A nanobody against an archaeal protein adenylyltransferase

The surface that this nanobody covers on its target, a protein adenylyltransferase from unclassified Candidatus Micrarchaeota, includes one face of the N-terminal helix and the neighboring C-terminal strand. Both mix nonpolar side chains with lysines. All structures and effects described here are computed predictions, and real binding may differ.

Target sequence, possibly a single domain: MKGRVGSLLKRIVSFLVANGACEVKLFGSYARGQQRKGSDVDLLVEFKGRKSLLEVVGLENRLAEKFGIKIELLSEEALSPYLRESVLKEAKVLL

Starting nanobody: QVQLAESGGGLVQPGGSLRLSCSASGGTLEILDMGWYRQAPGKQRELVASIDLILGKGTNYADSVKGRFTISRDNVEKRVYLEMNNLKPEDTAVYYCNADVVFGEYWGQGTQVTVSS

Computed backbone of the complex, before any changes:
């Protein structure tokens, strides 16, 4: 069985896989259980091929348009070195 | 893989209450949702209640159980409860715990709930 939010997350990850994602992890306030109404959904994503920053922003916009939820996509490499360890420790593997 | 362990089923009189519990263990992928389905003899398995474990505290209930059943979760562990009040003979079924990951789901063995005079 799926909750409405869980079904949406499945659809979001499926969309990302269709656009080349091969790893997806949840981080940020949702991973810590500290989210508030309106919090972004923060995802670490690895793609099979290289994607430019503009392409990633394009995907974020398409996700917001298609699913009505604000989603931020980051690569592990885009994380600040000072934050990388803590983010990866809290991250929850979706794919 | 994820293993689901159910408990709390049994025989109860109409109007009575039961509390089902399900715990999830194992597996490497994050569980997105957990919930309860039921199947009465000769009927299709139907959703009873579900709760989101990742993106919020969203819950979903079948119309037939709204106001009588409550699903809840443990804050720390991957465990959910179904509190069933004002039970009716039509609630008699095998109740199955279910857990979803992004591409897949897992099922418990089921626990019998019987509501009878």
């Amino acid at each position: 069985m799926k909750g409405r939010v869980g079904s949406l997350l499945k659809r979001i990850v499926s969309f990302l896989v269709a656009n080349g994602a091969c790893e997806v992890k949840l981080f940020g306030s949702y991973a810590r259980g500290q989210q508030r109404k309106g919090s972004d959904v923060d995802l670490l994503v690895e793609f099979k091929g290289r994607k430019s920053l503009l392409e990633v922003v394009g995907l974020e916009n398409r996700l917001a348009e298609k699913f009505g939820i604000k989603i931020e996509l980051l690569s592990e490499e885009a994380l600040s070195p000072y934050l990388r360890e803590s983010v990866l420790k809290e991250a929850k593997v979706l794919l | 893989q994820v293993q689901l362990a159910e408990s709390g089923g049994g025989l109860v009189q109409p109007g009575g209450s039961l509390r089902l519990s399900c715990s999830a263990s194992g597996g490497t992928l994050e569980i997105l949702d957990m919930g309860w389905y039921r199947q009465a003899p000769g009927k299709q398995r139907e959703l009873v209640a579900s709760i989101d474990l990742i993106l919020g505290k969203g819950t979903n209930y079948a119309d037939s159980v709204k106001g009588r059943f409550t699903i809840s979760r443990d804050n720390v562990e991957k465990r959910v409860y179904l509190e069933m009040n004002n039970l009716k003979p039509e609630d008699t079924a095998v109740y199955y715990c279910n857990a979803d990951v992004v591409f897949g789901e897992y099922w418990g063995q089921g626990t019998q709930v019987t509501v009878s005079s």

Numbering runs sequentially along each chain, without an antibody scheme. Each design is compared with its parent, the best design so far.

The first design puts tyrosine in place of Leu55 in the binder's CDR2, and predicted binding is weaker. The leucine rests against the target's Val5, Leu9 and Tyr30, whereas the variant cannot be placed reliably. A larger, more polar side chain may fit poorly in this arrangement.

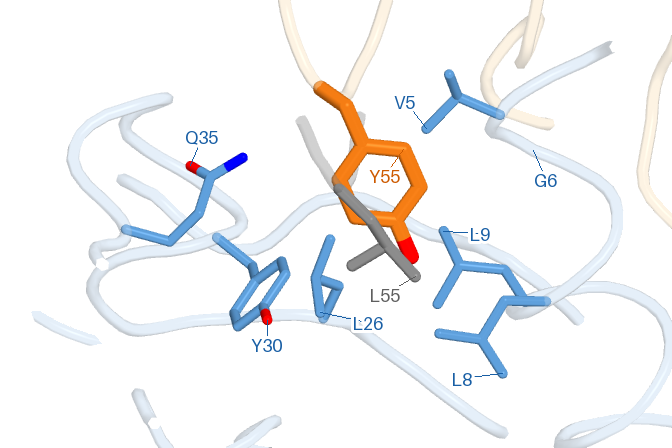
Tyrosine in place of Leu55 near the target's Val5, Leu9 and Tyr30, with the old side chain gray, the new one orange and target residues blue. These views use one predicted model apiece and draw its polar contacts as dashes; the discussion ignores those that don't recur across predictions.

Tyrosine in place of Phe103, in CDR3, is expected to hurt. The phenylalanine covers the target's Ser14, Val17 and Leu95, and the variant has no dependable binding geometry. The added hydroxyl may be unwelcome on this largely nonpolar patch.

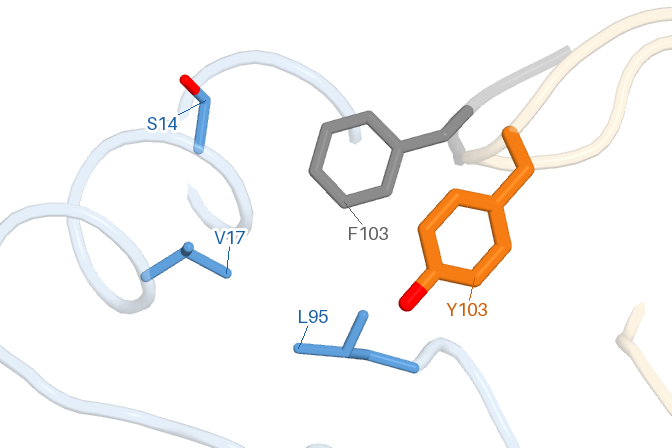
Tyrosine in place of Phe103, with the target's Ser14, Val17 and Leu95.

With threonine in place of Asp33 in CDR1, predicted binding is essentially unchanged. The aspartate contacts the target's Lys2 and hydrogen-bonds to the Gly3 backbone, while threonine only grazes Lys2 and Gly6. That bond seems dispensable, and the parent stays.

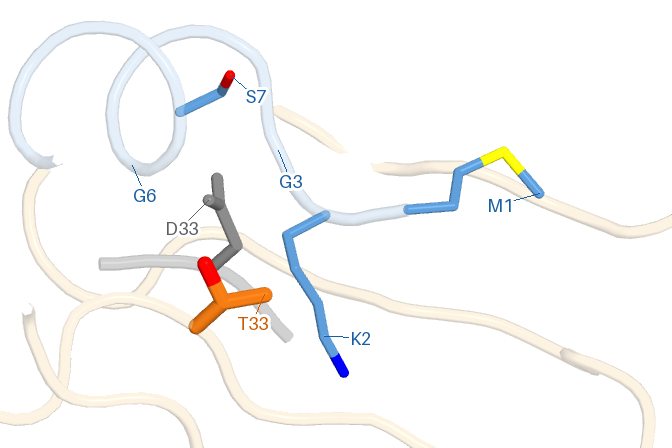
Threonine in place of Asp33, with the target's Lys2, Gly3 and Gly6.

Phenylalanine in place of Ile54, in CDR2, is computed to be favorable. Isoleucine meets only the target's Leu9, but the ring also reaches Lys92, plausibly burying more surface between helix and strand. The binder shifts: its Val102 gains the target's Leu9, its Phe103 gains Val13, and its Leu55 leaves Tyr30. This design becomes the parent.

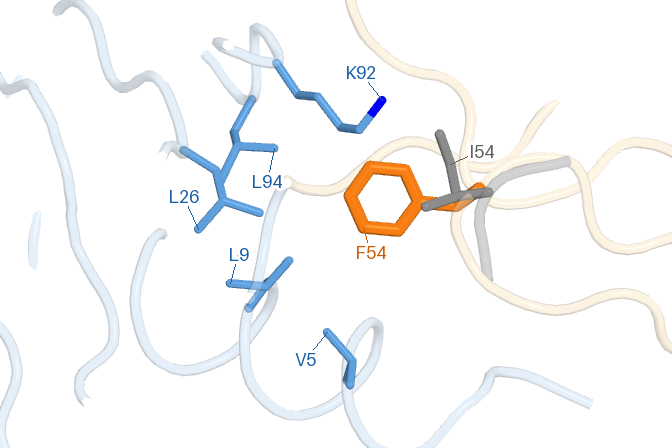
Phenylalanine in place of Ile54 near the target's Leu9 and Lys92, with the old binder laid onto the new pose.

Aspartate in place of Glu30, in CDR1, ranks much lower. Both residues touch the target's Lys92 and pair backbone to backbone with Val93, to which aspartate adds a hydrogen bond. The binder's Phe54 gains contacts, but Leu32, Asp100 and Phe103 lose some along the target helix. The shorter side chain may favor the strand at the helix's expense in this parent.

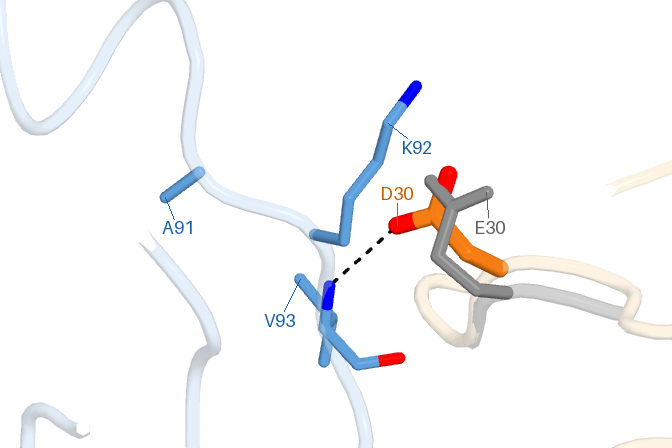
Aspartate in place of Glu30, with the target's Lys92 and Val93.

Glutamine in place of Leu29, also in CDR1, is predicted to destabilize the complex. Leucine lies against the target's Val93 and Leu95; glutamine instead touches Leu94 and hydrogen-bonds to its backbone. The binder's Phe103 also loses the target's Ser14. In this parent, the new bond apparently does not repay the lost packing.

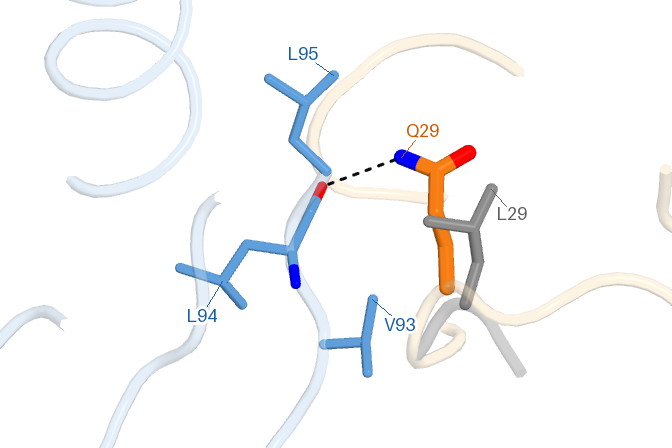
Glutamine in place of Leu29, with the target's Val93, Leu94 and Leu95.

The next design combines leucine in place of Asp33, phenylalanine in place of Leu55 and serine in place of Val102, and predicted binding is far weaker. Leu33 makes no lasting contact, while Phe55 adds the target's Val5 and Tyr30 to Gly33. In CDR3, serine keeps the target's Val13 and Leu94 but loses Leu9 and Lys10. Reduced nonpolar cover there is a plausible cause, though no swap is isolated.

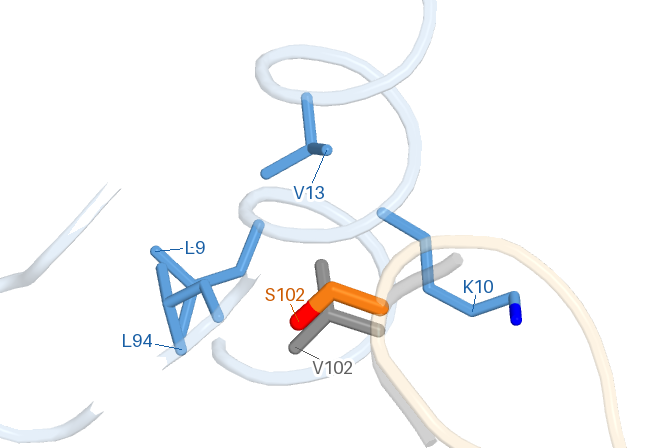
Serine in place of Val102, with the target's Leu9, Lys10, Val13 and Leu94.

Tyrosine in place of Asp100, in CDR3, is expected to hurt badly. The aspartate forms salt bridges with the target's Lys2 and Lys10, and the variant finds no convincing position. A bulky neutral ring cannot supply that charge pairing, which probably matters here.

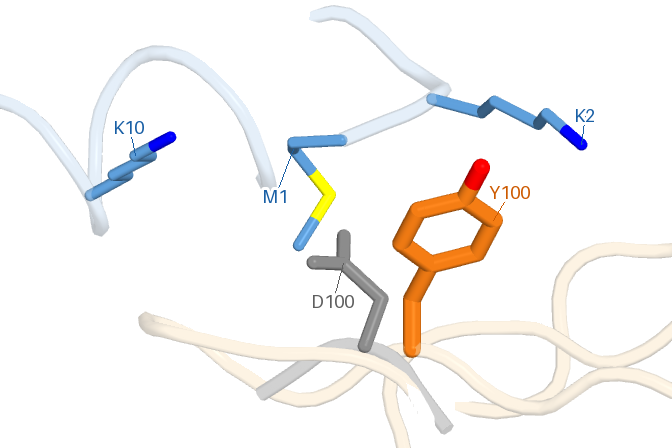
Tyrosine in place of Asp100, with the target's Lys2 and Lys10.

Glutamate in place of Leu32, in CDR1, is computed to be strongly unfavorable. Leucine sits against the target's Gly6 and Lys10, and with glutamate the complex is poorly defined. Despite the nearby lysine, a carboxylate may be costly to bury against the helix.

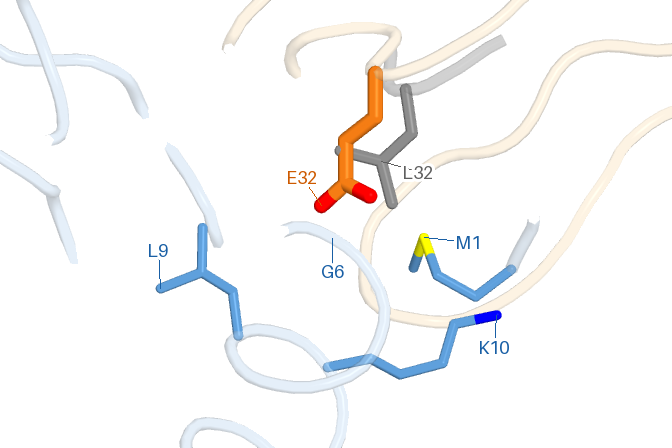
Glutamate in place of Leu32, with the target's Gly6 and Lys10.

Tyrosine in place of Leu55, now in the parent carrying Phe54, ranks higher. Leucine here touches only the target's Gly33; tyrosine also reaches Met1 and Val5 and hydrogen-bonds to the Tyr30 backbone. The binder's Glu30 gains a salt bridge to the target's Lys92, although its Leu32 loses helix contacts and Asp100 its bridge to Lys2. The earlier shift may have made room for a swap that the starting design could not accommodate. Tyr55 is carried forward.

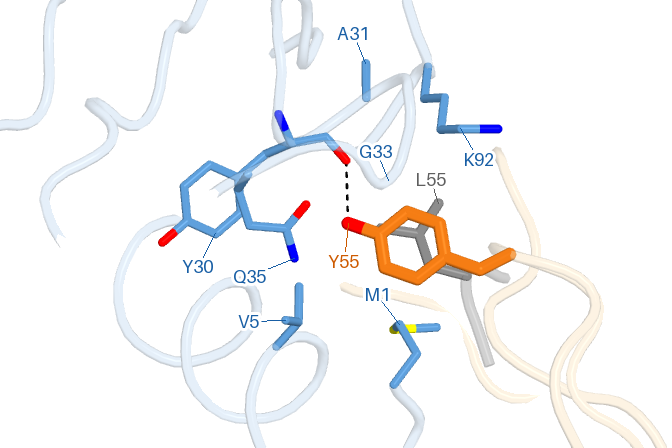
Tyrosine in place of Leu55, with the target's Met1, Val5, Tyr30 and Gly33.

Methionine in place of Phe103 makes little predicted difference. It keeps the target's Val13 and Ser14 but gives up Val17 and Leu95, which suggests that a flexible nonpolar side chain can stand in for the ring. The parent is retained.

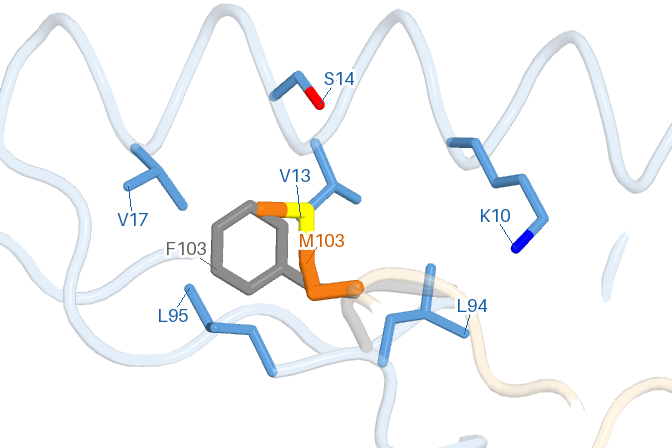
Methionine in place of Phe103, with the target's Val13, Ser14, Val17 and Leu95.

Together, aspartate in place of Glu30, methionine in place of Leu53 and arginine in place of Lys57 are predicted to stabilize the complex. Asp30 loses the salt bridge to the target's Lys92 but adds a hydrogen bond to the Val93 backbone. In CDR2, position 53 stays clear of the target, while arginine, unlike lysine, reaches the Gly33 loop and hydrogen-bonds to its backbone. That bond may contribute, but credit cannot be apportioned, particularly as Asp30 alone is unfavorable in an earlier parent. All three swaps pass into the new parent.

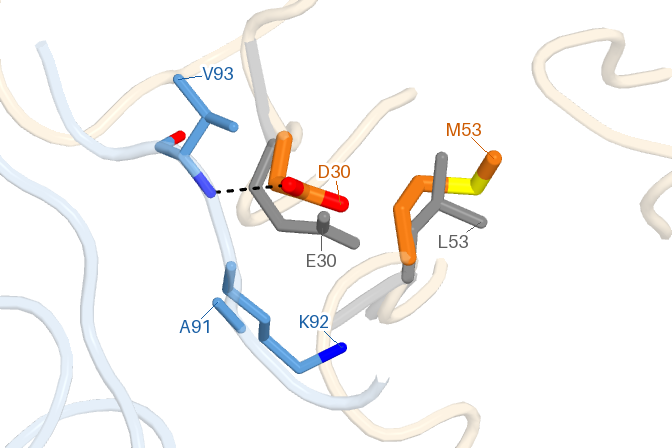
Aspartate in place of Glu30 and methionine in place of Leu53, with the target's Ala91, Lys92 and Val93.

A design with arginine in place of Leu29, serine in place of Asp30 and threonine in place of Phe54 ranks far lower. The original residues all engage the target's C-terminal strand, with Phe54 spanning Leu9, Leu26, Lys92 and Leu94. The variant has no trustworthy placement. Losing the ring and adding positive charge near Lys92 could both contribute, but their effects cannot be separated.

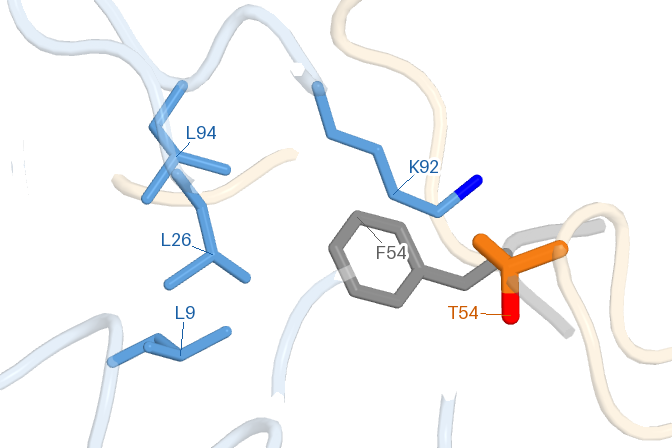
Threonine in place of Phe54 near the target's Leu9, Leu26, Lys92 and Leu94, with the variant laid onto the earlier design's pose.

Methionine in place of Thr28, in CDR1, is computed to be about neutral. Either side chain only brushes the target's Val93, as befits a position at the rim, and the swap is not kept.

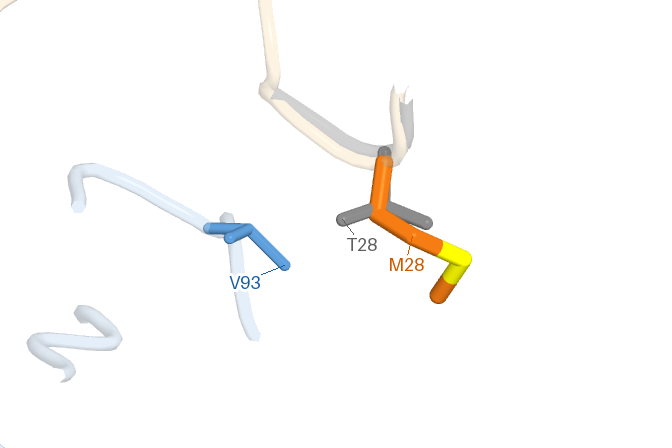
Methionine in place of Thr28, with the target's Val93.

Asparagine in place of Thr28, glutamate in place of Leu29 and tryptophan in place of Phe103 leave the ranking about level. Asn28 remains peripheral, Glu29 trades packing against the target's Val93 and Leu95 for glancing contacts, and Trp103 covers the same residues as phenylalanine. The contacts do not explain why losing Leu29 is tolerated here, and opposing effects may cancel. The parent stands.

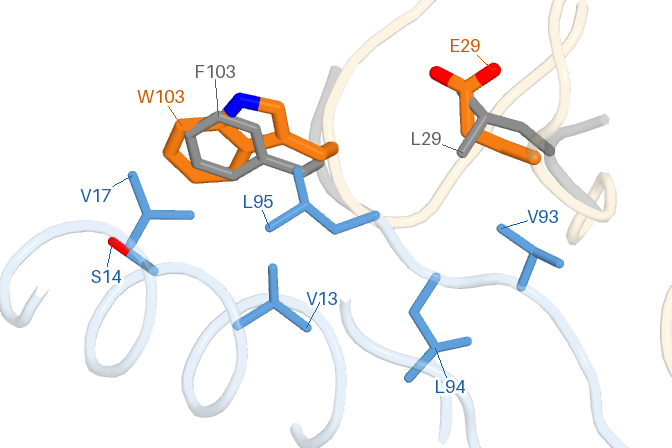
Tryptophan in place of Phe103 and glutamate in place of Leu29, with the target's Val13, Val17, Val93 and Leu95.

With leucine in place of Tyr55, restoring the original residue, predicted binding is much weaker. Tyrosine hydrogen-bonds to the target's Tyr30 backbone and lies against Arg32 and Gly33; the leucine variant settles into no clear arrangement. The interface now seems to depend on tyrosine's reach and hydrogen bonding.

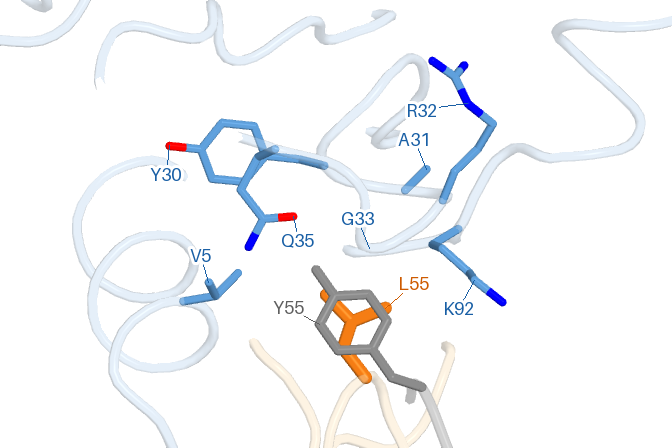
Leucine in place of Tyr55, with the target's Tyr30, Arg32 and Gly33.

The best design overall carries Asp30, Met53, Phe54, Tyr55 and Arg57. It ranks far above the start, and its interface is predicted with confidence.

Final nanobody: QVQLAESGGGLVQPGGSLRLSCSASGGTLDILDMGWYRQAPGKQRELVASIDMFYGRGTNYADSVKGRFTISRDNVEKRVYLEMNNLKPEDTAVYYCNADVVFGEYWGQGTQVTVSS

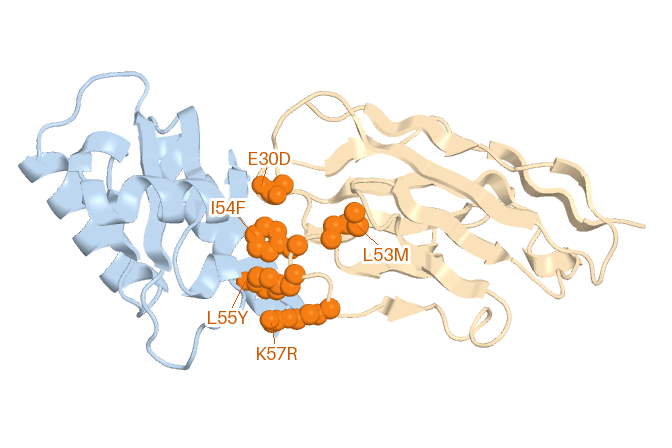
The final complex, with the target pale blue, the binder pale orange and side chains that differ from the start as orange spheres.

On this target, the predictions favor nonpolar cover between helix and strand, bordered by polar contacts. The binder's Phe54 and Val102 supply that cover over the target's Leu9 and Leu94, and position 103 extends it along the helix with phenylalanine, methionine or possibly tryptophan. Binder position 100 favors an acid facing the target's Lys10. Along the strand, Leu29 provides packing and position 30 pairs with the target's Val93 backbone, with the preferred acid depending on the other swaps. Once Phe54 is present, tyrosine is favored at 55, bonding to the target's Tyr30 backbone, while Arg57 adds a bond to Gly33.

The predictions disfavor tyrosine at binder positions 100 and 103, glutamate at 32 and glutamine at 29, as well as combinations that put small polar residues at 54 or 102. Threonine at 33 and methionine at 28 matter little. A swap's predicted value can reverse when its neighbors change, so it is best judged in the parent that will carry it.